Q: What surface of the target does the binder cover?

A: In the models, it covers a patch of helix and neighbouring loops on a universal stress protein from Sphingobacterium. All structures and binding effects here are computed, not measured.

Q: The target sequence is: MAKATRVLIPSDFTIDSLFFVIESIEQSKAEQLDVILVYGNRSSTSISELLGITLEDQLHDLQSEDFLKACQMICHRYESRKLTIYADILGADNPNYLQHYLKGARIDEVKIPADYQFEKRTRHFFDVAQALLHLKSRAKHIPIVERAGISKTGSNVLADLFFNKKWYVNY

The 82-residue minibinder starts as: GEKLTEKEVLEDLEELSKLFINRYKDRIKEKGLSPEKIKKKLKKAFKVLLKENGLDFDSSEGARELYEEFVEKMKEKIKKLQ

The predicted pose of the binder on its target:
Amino acid sequence: MAKATRVLIPSDFTIDSLFFVIESIEQSKAEQLDVILVYGNRSSTSISELLGITLEDQLHDLQSEDFLKACQMICHRYESRKLTIYADILGADNPNYLQHYLKGARIDEVKIPADYQFEKRTRHFFDVAQALLHLKSRAKHIPIVERAGISKTGSNVLADLFFNKKWYVNY
Amino acid sequence: GEKLTEKEVLEDLEELSKLFINRYKDRIKEKGLSPEKIKKKLKKAFKVLLKENGLDFDSSEGARELYEEFVEKMKEKIKKLQ
Repeated sequence: MAKATRVLIPSDFTIDSLFFVIESIEQSKAEQLDVILVYGNRSSTSISELLGITLEDQLHDLQSEDFLKACQMICHRYESRKLTIYADILGADNPNYLQHYLKGARIDEVKIPADYQFEKRTRHFFDVAQALLHLKSRAKHIPIVERAGISKTGSNVLADLFFNKKWYVNY
Repeated sequence: GEKLTEKEVLEDLEELSKLFINRYKDRIKEKGLSPEKIKKKLKKAFKVLLKENGLDFDSSEGARELYEEFVEKMKEKIKKLQ
């Protein structure tokens, strides 16, 4: 049984960001893929516990129905790869936190889009991609892969999935 | 990071309260929280957020005034959940 390659991709949970997810899948040689999309949001753990706010509550607030449908359509397109897309929120950006996260989540690869500006969706947003690049400069053997070139594959696939929807042009 | 002002701390509370109210919606069927319990939890949260920023609710008239305005907004939102 082939083991799934676990790929972490920094995300703002927008449909536009899914171009890079598709490009990452298309360029991967792995037979089975788990994609972990992570949004950075510093939060007080004590306040979340006091108010009973869960990770699921936060993800529900950040992930629109259209985003989730897009993720489902991507998983269906790559069903032969047994693709699963997970979402998570990172609560801190310090190197120790990030290193433990990468190890605990058994991340094999980190893929960071070139020249993509992440959307700030919360008051305490932090750029996970920049935090991981900073970790790379201070810690050896971190599996970070930056995409160097620009490909239209992800854009074309995403357009094909939503070919009657005007969200690329008119929304 | 940077220390927040009393107003900025309230803005953090406002963002968190939206998530809290959405959670409360799911609990209405189970009748788990009253408006008074919600106000108590939000007041506690505000006091904790102020302390994390080196501020104190009980010694600041400004913080208390900001909280009172916030509570009035929340009462209206909670009513609309009915």

Each step makes substitutions in the current lead, the best binder so far. Rate K3L: helps, hurts, or neutral?

A: It helps, by prediction. The starting design can't be placed reliably on the target, and the new leucine, in a loop, makes no consistent contact, so contacts don't explain the gain. K3L is carried forward.

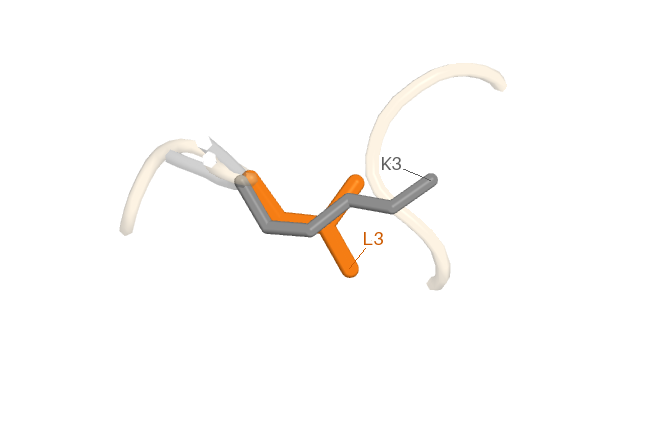
K3L, with no target residue near enough to draw; close-ups show old side chains gray, new ones orange and target residues blue. Here and below, any dashes link polar atoms that lie close in one sampled model; the description keeps to bonds found in a majority of the models.

Q: What's the verdict on E15K?

A: Unfavourable, with much weaker predicted binding. E15, in the binder's first helix, rests against target T122 and R123 and hydrogen-bonds to the R123 backbone. With lysine, the binder has no dependable placement, perhaps because a positive charge now faces an arginine. E15 stays.

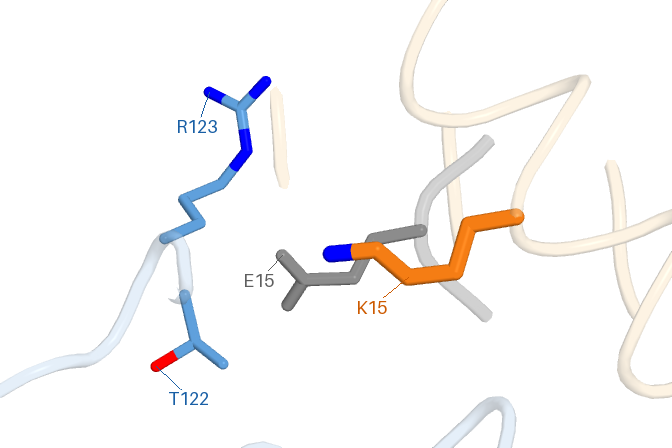
E15K beside target T122 and R123.

Q: Real talk, is E11D/L16R bad news for binding?

A: Yes, predicted binding suffers badly. In the first helix, E11 forms a salt bridge with target R123, and L16 lies against target I53. The variant doesn't dock convincingly. Aspartate may be too short for the bridge, or arginine may bring charge into a hydrophobic contact. Neither is kept.

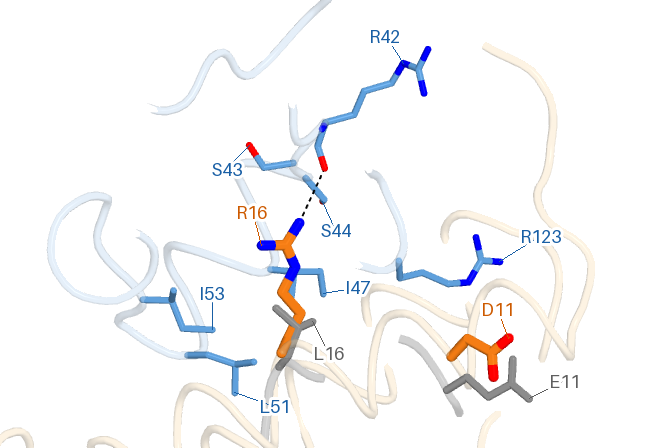
E11D/L16R with target R42, S43, S44, I47, L51, I53 and R123.

Q: Rate R23K/E36K: helps, hurts, or neutral?

A: Neutral, as modelled. R23, in the first helix, touches target G52 and D57 and hydrogen-bonds to the G52 backbone. Lysine keeps that bond and adds a salt bridge to D57. Position 36, in the second helix, makes no lasting contact either way. The pair brings no clear gain, so the current lead stands.

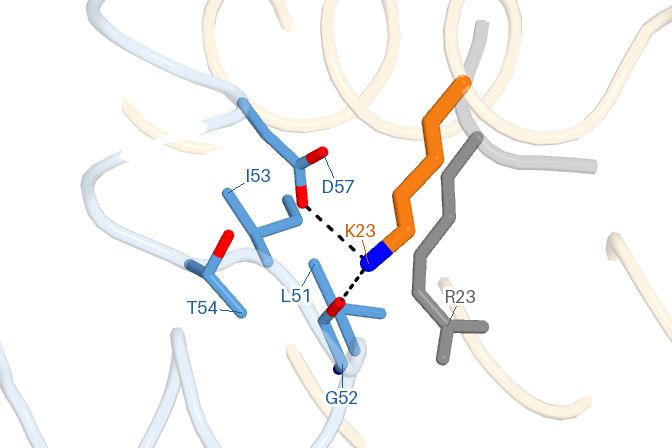
R23K near target G52 and D57.

Q: What's the verdict on E8L/F20N?

A: Unfavourable: computed binding is far weaker. In the first helix, E8 makes a backbone hydrogen bond to target R123, and F20 presses against target L51. The variant finds no clear position. A small, polar asparagine plausibly can't replace the ring's hydrophobic contact, though E8L may contribute. Both are dropped.

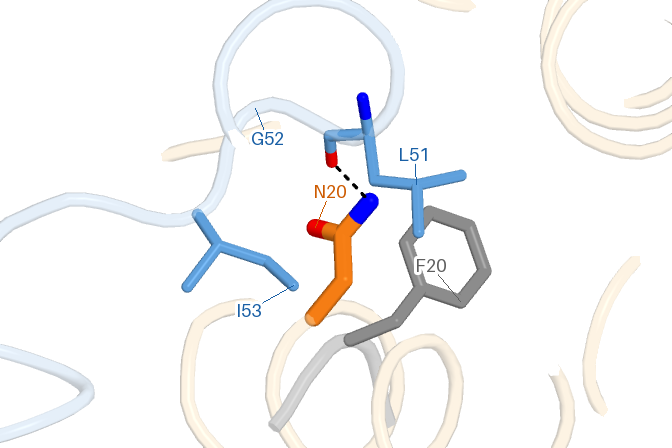
F20N with target L51, G52 and I53.

Q: Is D12Y/A45L bad news for binding?

A: Yes, expected binding falls sharply, and the docking becomes uncertain. D12, in the first helix, forms a salt bridge with target R123 and a hydrogen bond with H124. A45, in the second, touches target L51. Tyrosine removes the charge, and leucine may crowd a tight spot. The current lead is unchanged.

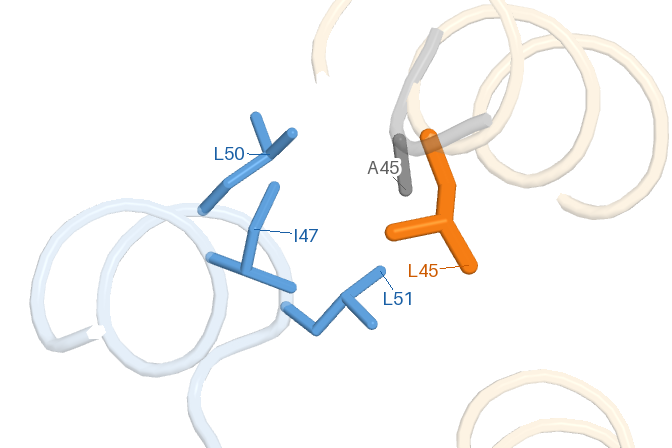
A45L, overlaid on the earlier design's pose, with target I47, L50 and L51.

Q: Rate E11I/E15H: helps, hurts, or neutral?

A: It hurts greatly in the prediction. Both glutamates engage target R123, E11 through a salt bridge and E15 through a hydrogen bond to its backbone. Without them no trustworthy complex emerges, which suggests this arginine prefers acidic partners. The glutamates stay.

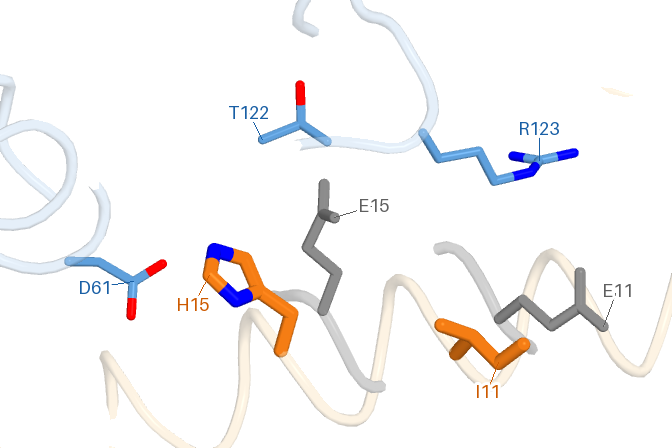
E11I/E15H with target D61, T122 and R123.

Q: What's the verdict on L55V?

A: Unfavourable, with far weaker modelled binding. L55 sits in a binder loop without consistently touching the target, yet valine leaves the placement unresolved. Contacts don't explain this; the leucine might support the binder's own fold. L55 stays.

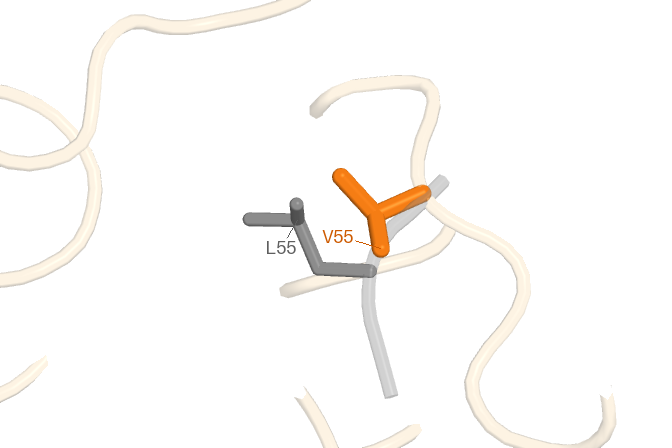
L55V, with no target residue close enough to show.

Q: Real talk, is L4A/L49F bad news?

A: Yes, predicted binding drops steeply. The binder's loop residue L4 only grazes target H124, while L49, in the second helix, leans on target I47. The variant has no reliable docking. Phenylalanine may fit poorly, or trimming L4 may loosen the binder. Neither is kept.

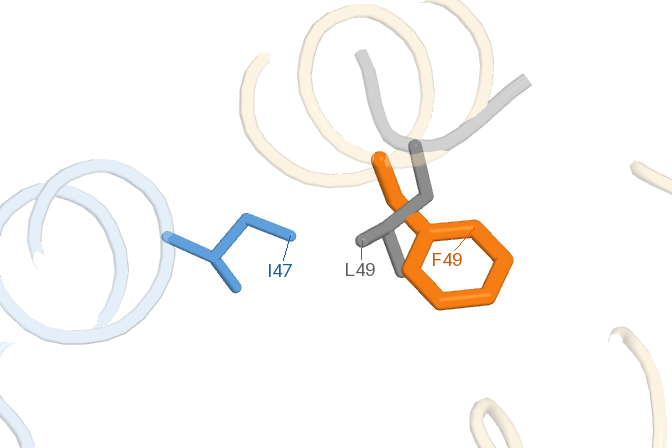
L49F beside target I47.

Q: Rate E8W/L19A: helps, hurts, or neutral?

A: It hurts computed binding severely. E8 has its backbone bond to target R123, and L19, in the first helix, nestles among target I53, Q58 and D61. The variant can't be placed with confidence. Alanine probably leaves a gap, although the bulky tryptophan could also interfere. The current lead stands.

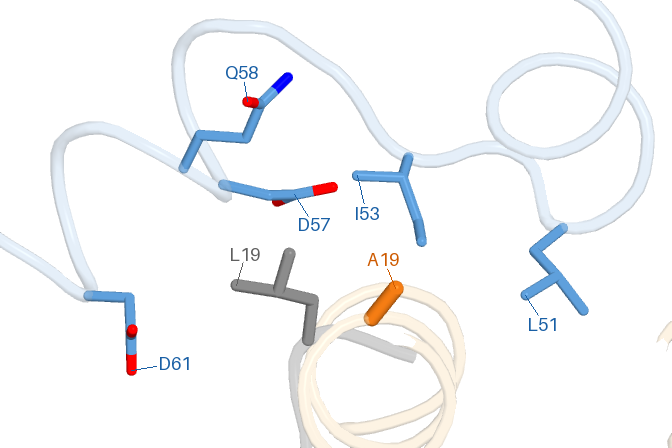
L19A, overlaid on the earlier design's pose, near target I53, Q58 and D61.

Q: What's the verdict on R23K/L49H?

A: Favourable: predicted binding improves greatly. K23 again keeps the bond to target G52 and adds the D57 salt bridge, while H49 meets target I47 as leucine did. Elsewhere, binder L13, L42 and A45 gain contacts with target I47, L51 and L50, respectively. Binder V48 loses touch with target I47, and binder E52 loses its hydrogen bond to target S44.

R23K/E36K was neutral, so histidine may be what resettles the interface, but it isn't tested alone. Both substitutions enter the current lead.

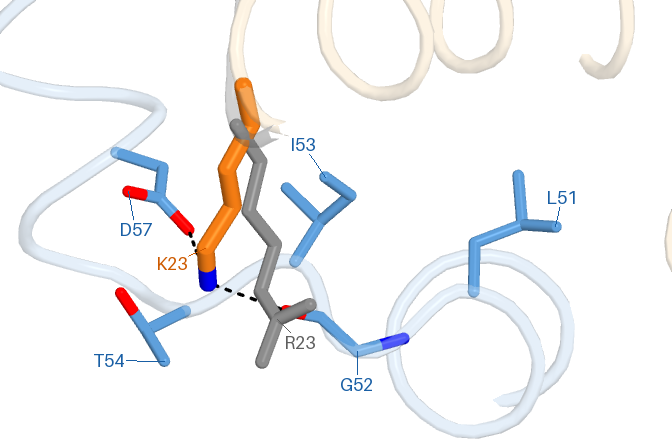
R23K with target L51, G52, I53, T54 and D57.

Q: Is L4Y/V48N bad news for binding?

A: Yes, modelled binding suffers heavily, with no convincing arrangement left. L4 now makes no regular contact, but V48, in the second helix, sits against target L50. A polar amide is probably a poor partner for that leucine, though L4Y may share the blame. Both are dropped.

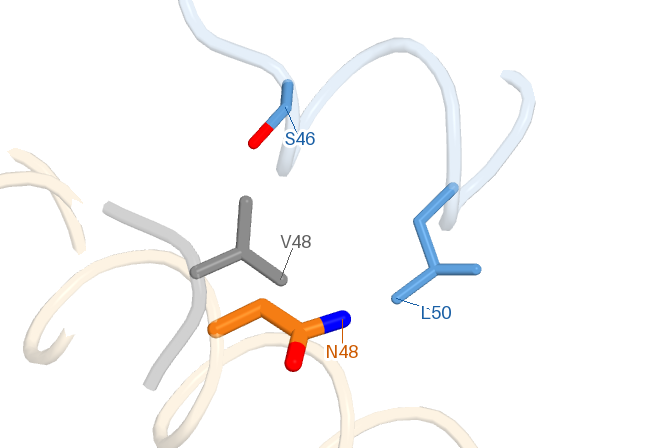
V48N beside target S46 and L50.

Q: Rate E8M/F20W: helps, hurts, or neutral?

A: It hurts predicted binding a great deal. M8 retains the backbone bond to target R123, and W20 still meets target L51. Binder K41 replaces L42 against that leucine, and binder A45 loses target I47. The larger ring may displace the second helix, but these modest shifts don't fully explain the drop. Neither is kept.

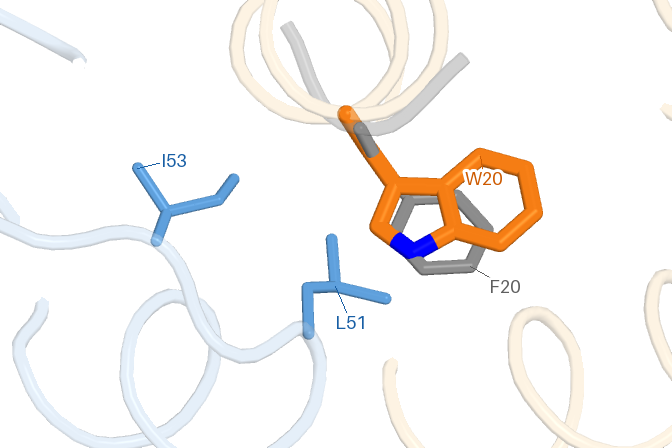
F20W with target L51 and I53.

Q: What's the verdict on L19I/P35I?

A: Favourable: computed binding improves. I19 keeps leucine's contacts with target I53, Q58 and D61 and also reaches D57. Position 35 has no persistent target contact before or after, but replacing proline may steady the second helix. Either could account for the gain, and both join the current lead.

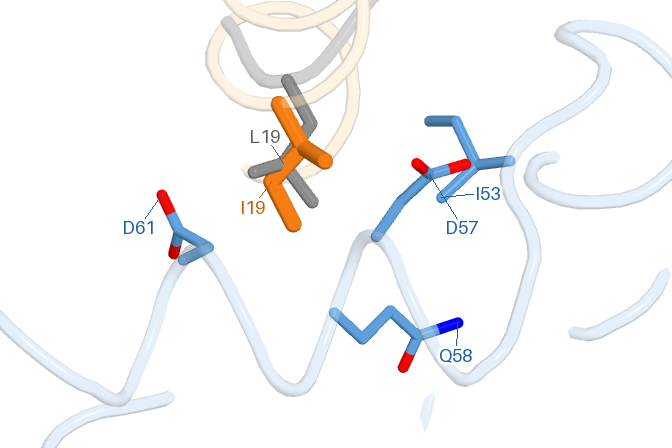
L19I among target I53, D57, Q58 and D61.

Q: Real talk, is E15M/A45E bad news?

A: Yes, expected binding is far weaker, and the binder's position becomes doubtful. Methionine can't reproduce E15's hydrogen bond to the target R123 backbone. Glutamate brings bulk and charge to where A45 touches target I47 and L50. Either could be responsible, and the current lead stands.

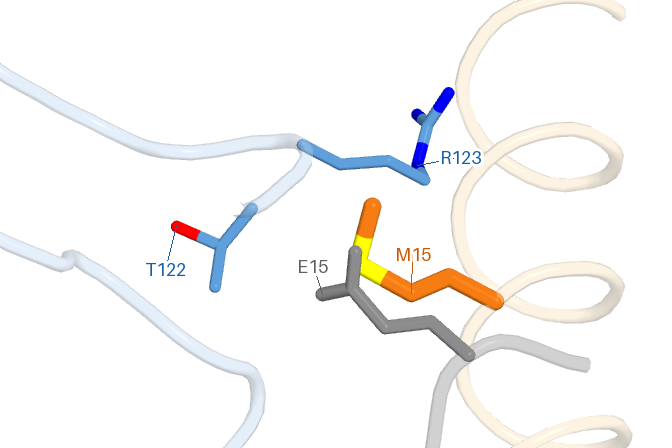
E15M, overlaid on the earlier design's pose, with target T122 and R123.

Q: Which design comes out best overall?

A: The one carrying K3L/L19I/R23K/P35I/L49H, which has a confidently modelled interface and is predicted to bind far better than the start. Its sequence is: GELLTEKEVLEDLEELSKIFINKYKDRIKEKGLSIEKIKKKLKKAFKVHLKENGLDFDSSEGARELYEEFVEKMKEKIKKLQ

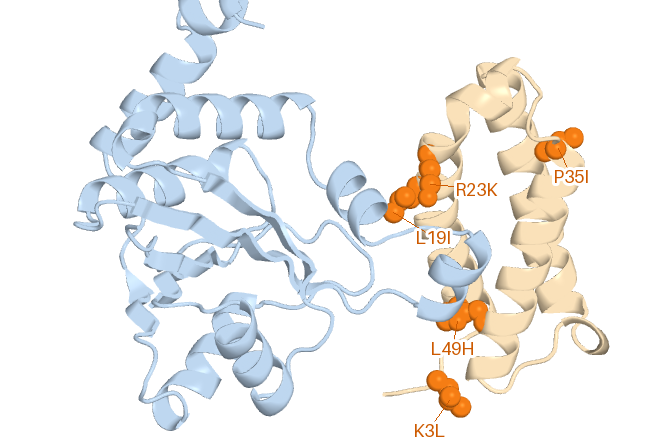
The final complex, with the target pale blue, the binder pale orange and side chains that differ from the start as orange spheres.

Q: So what does this target want from a binder?

A: The predictions favour acidic side chains at binder positions 11, 12 and 15, facing the target loop of T122, R123 and H124. Further along that helix, they favour isoleucine at 19 against target I53 and its neighbours, and a basic residue at 23 beside target G52 and D57.

They also favour hydrophobic cover for target I47, L50 and L51, supplied by binder L13, L16, F20, L42, A45 and V48. Binder K44 and H49 touch the same patch, and binder E52 hydrogen-bonds to target S46.

They disfavour lysine at binder position 15 and valine at 55, even though 55 has no consistent target contact. Less certainly, because these substitutions come in pairs, they disfavour altering the acids at 11 and 12, putting polar or charged groups at 16, 20 or 48, shrinking 19, enlarging 20 or 45, and placing phenylalanine at 49.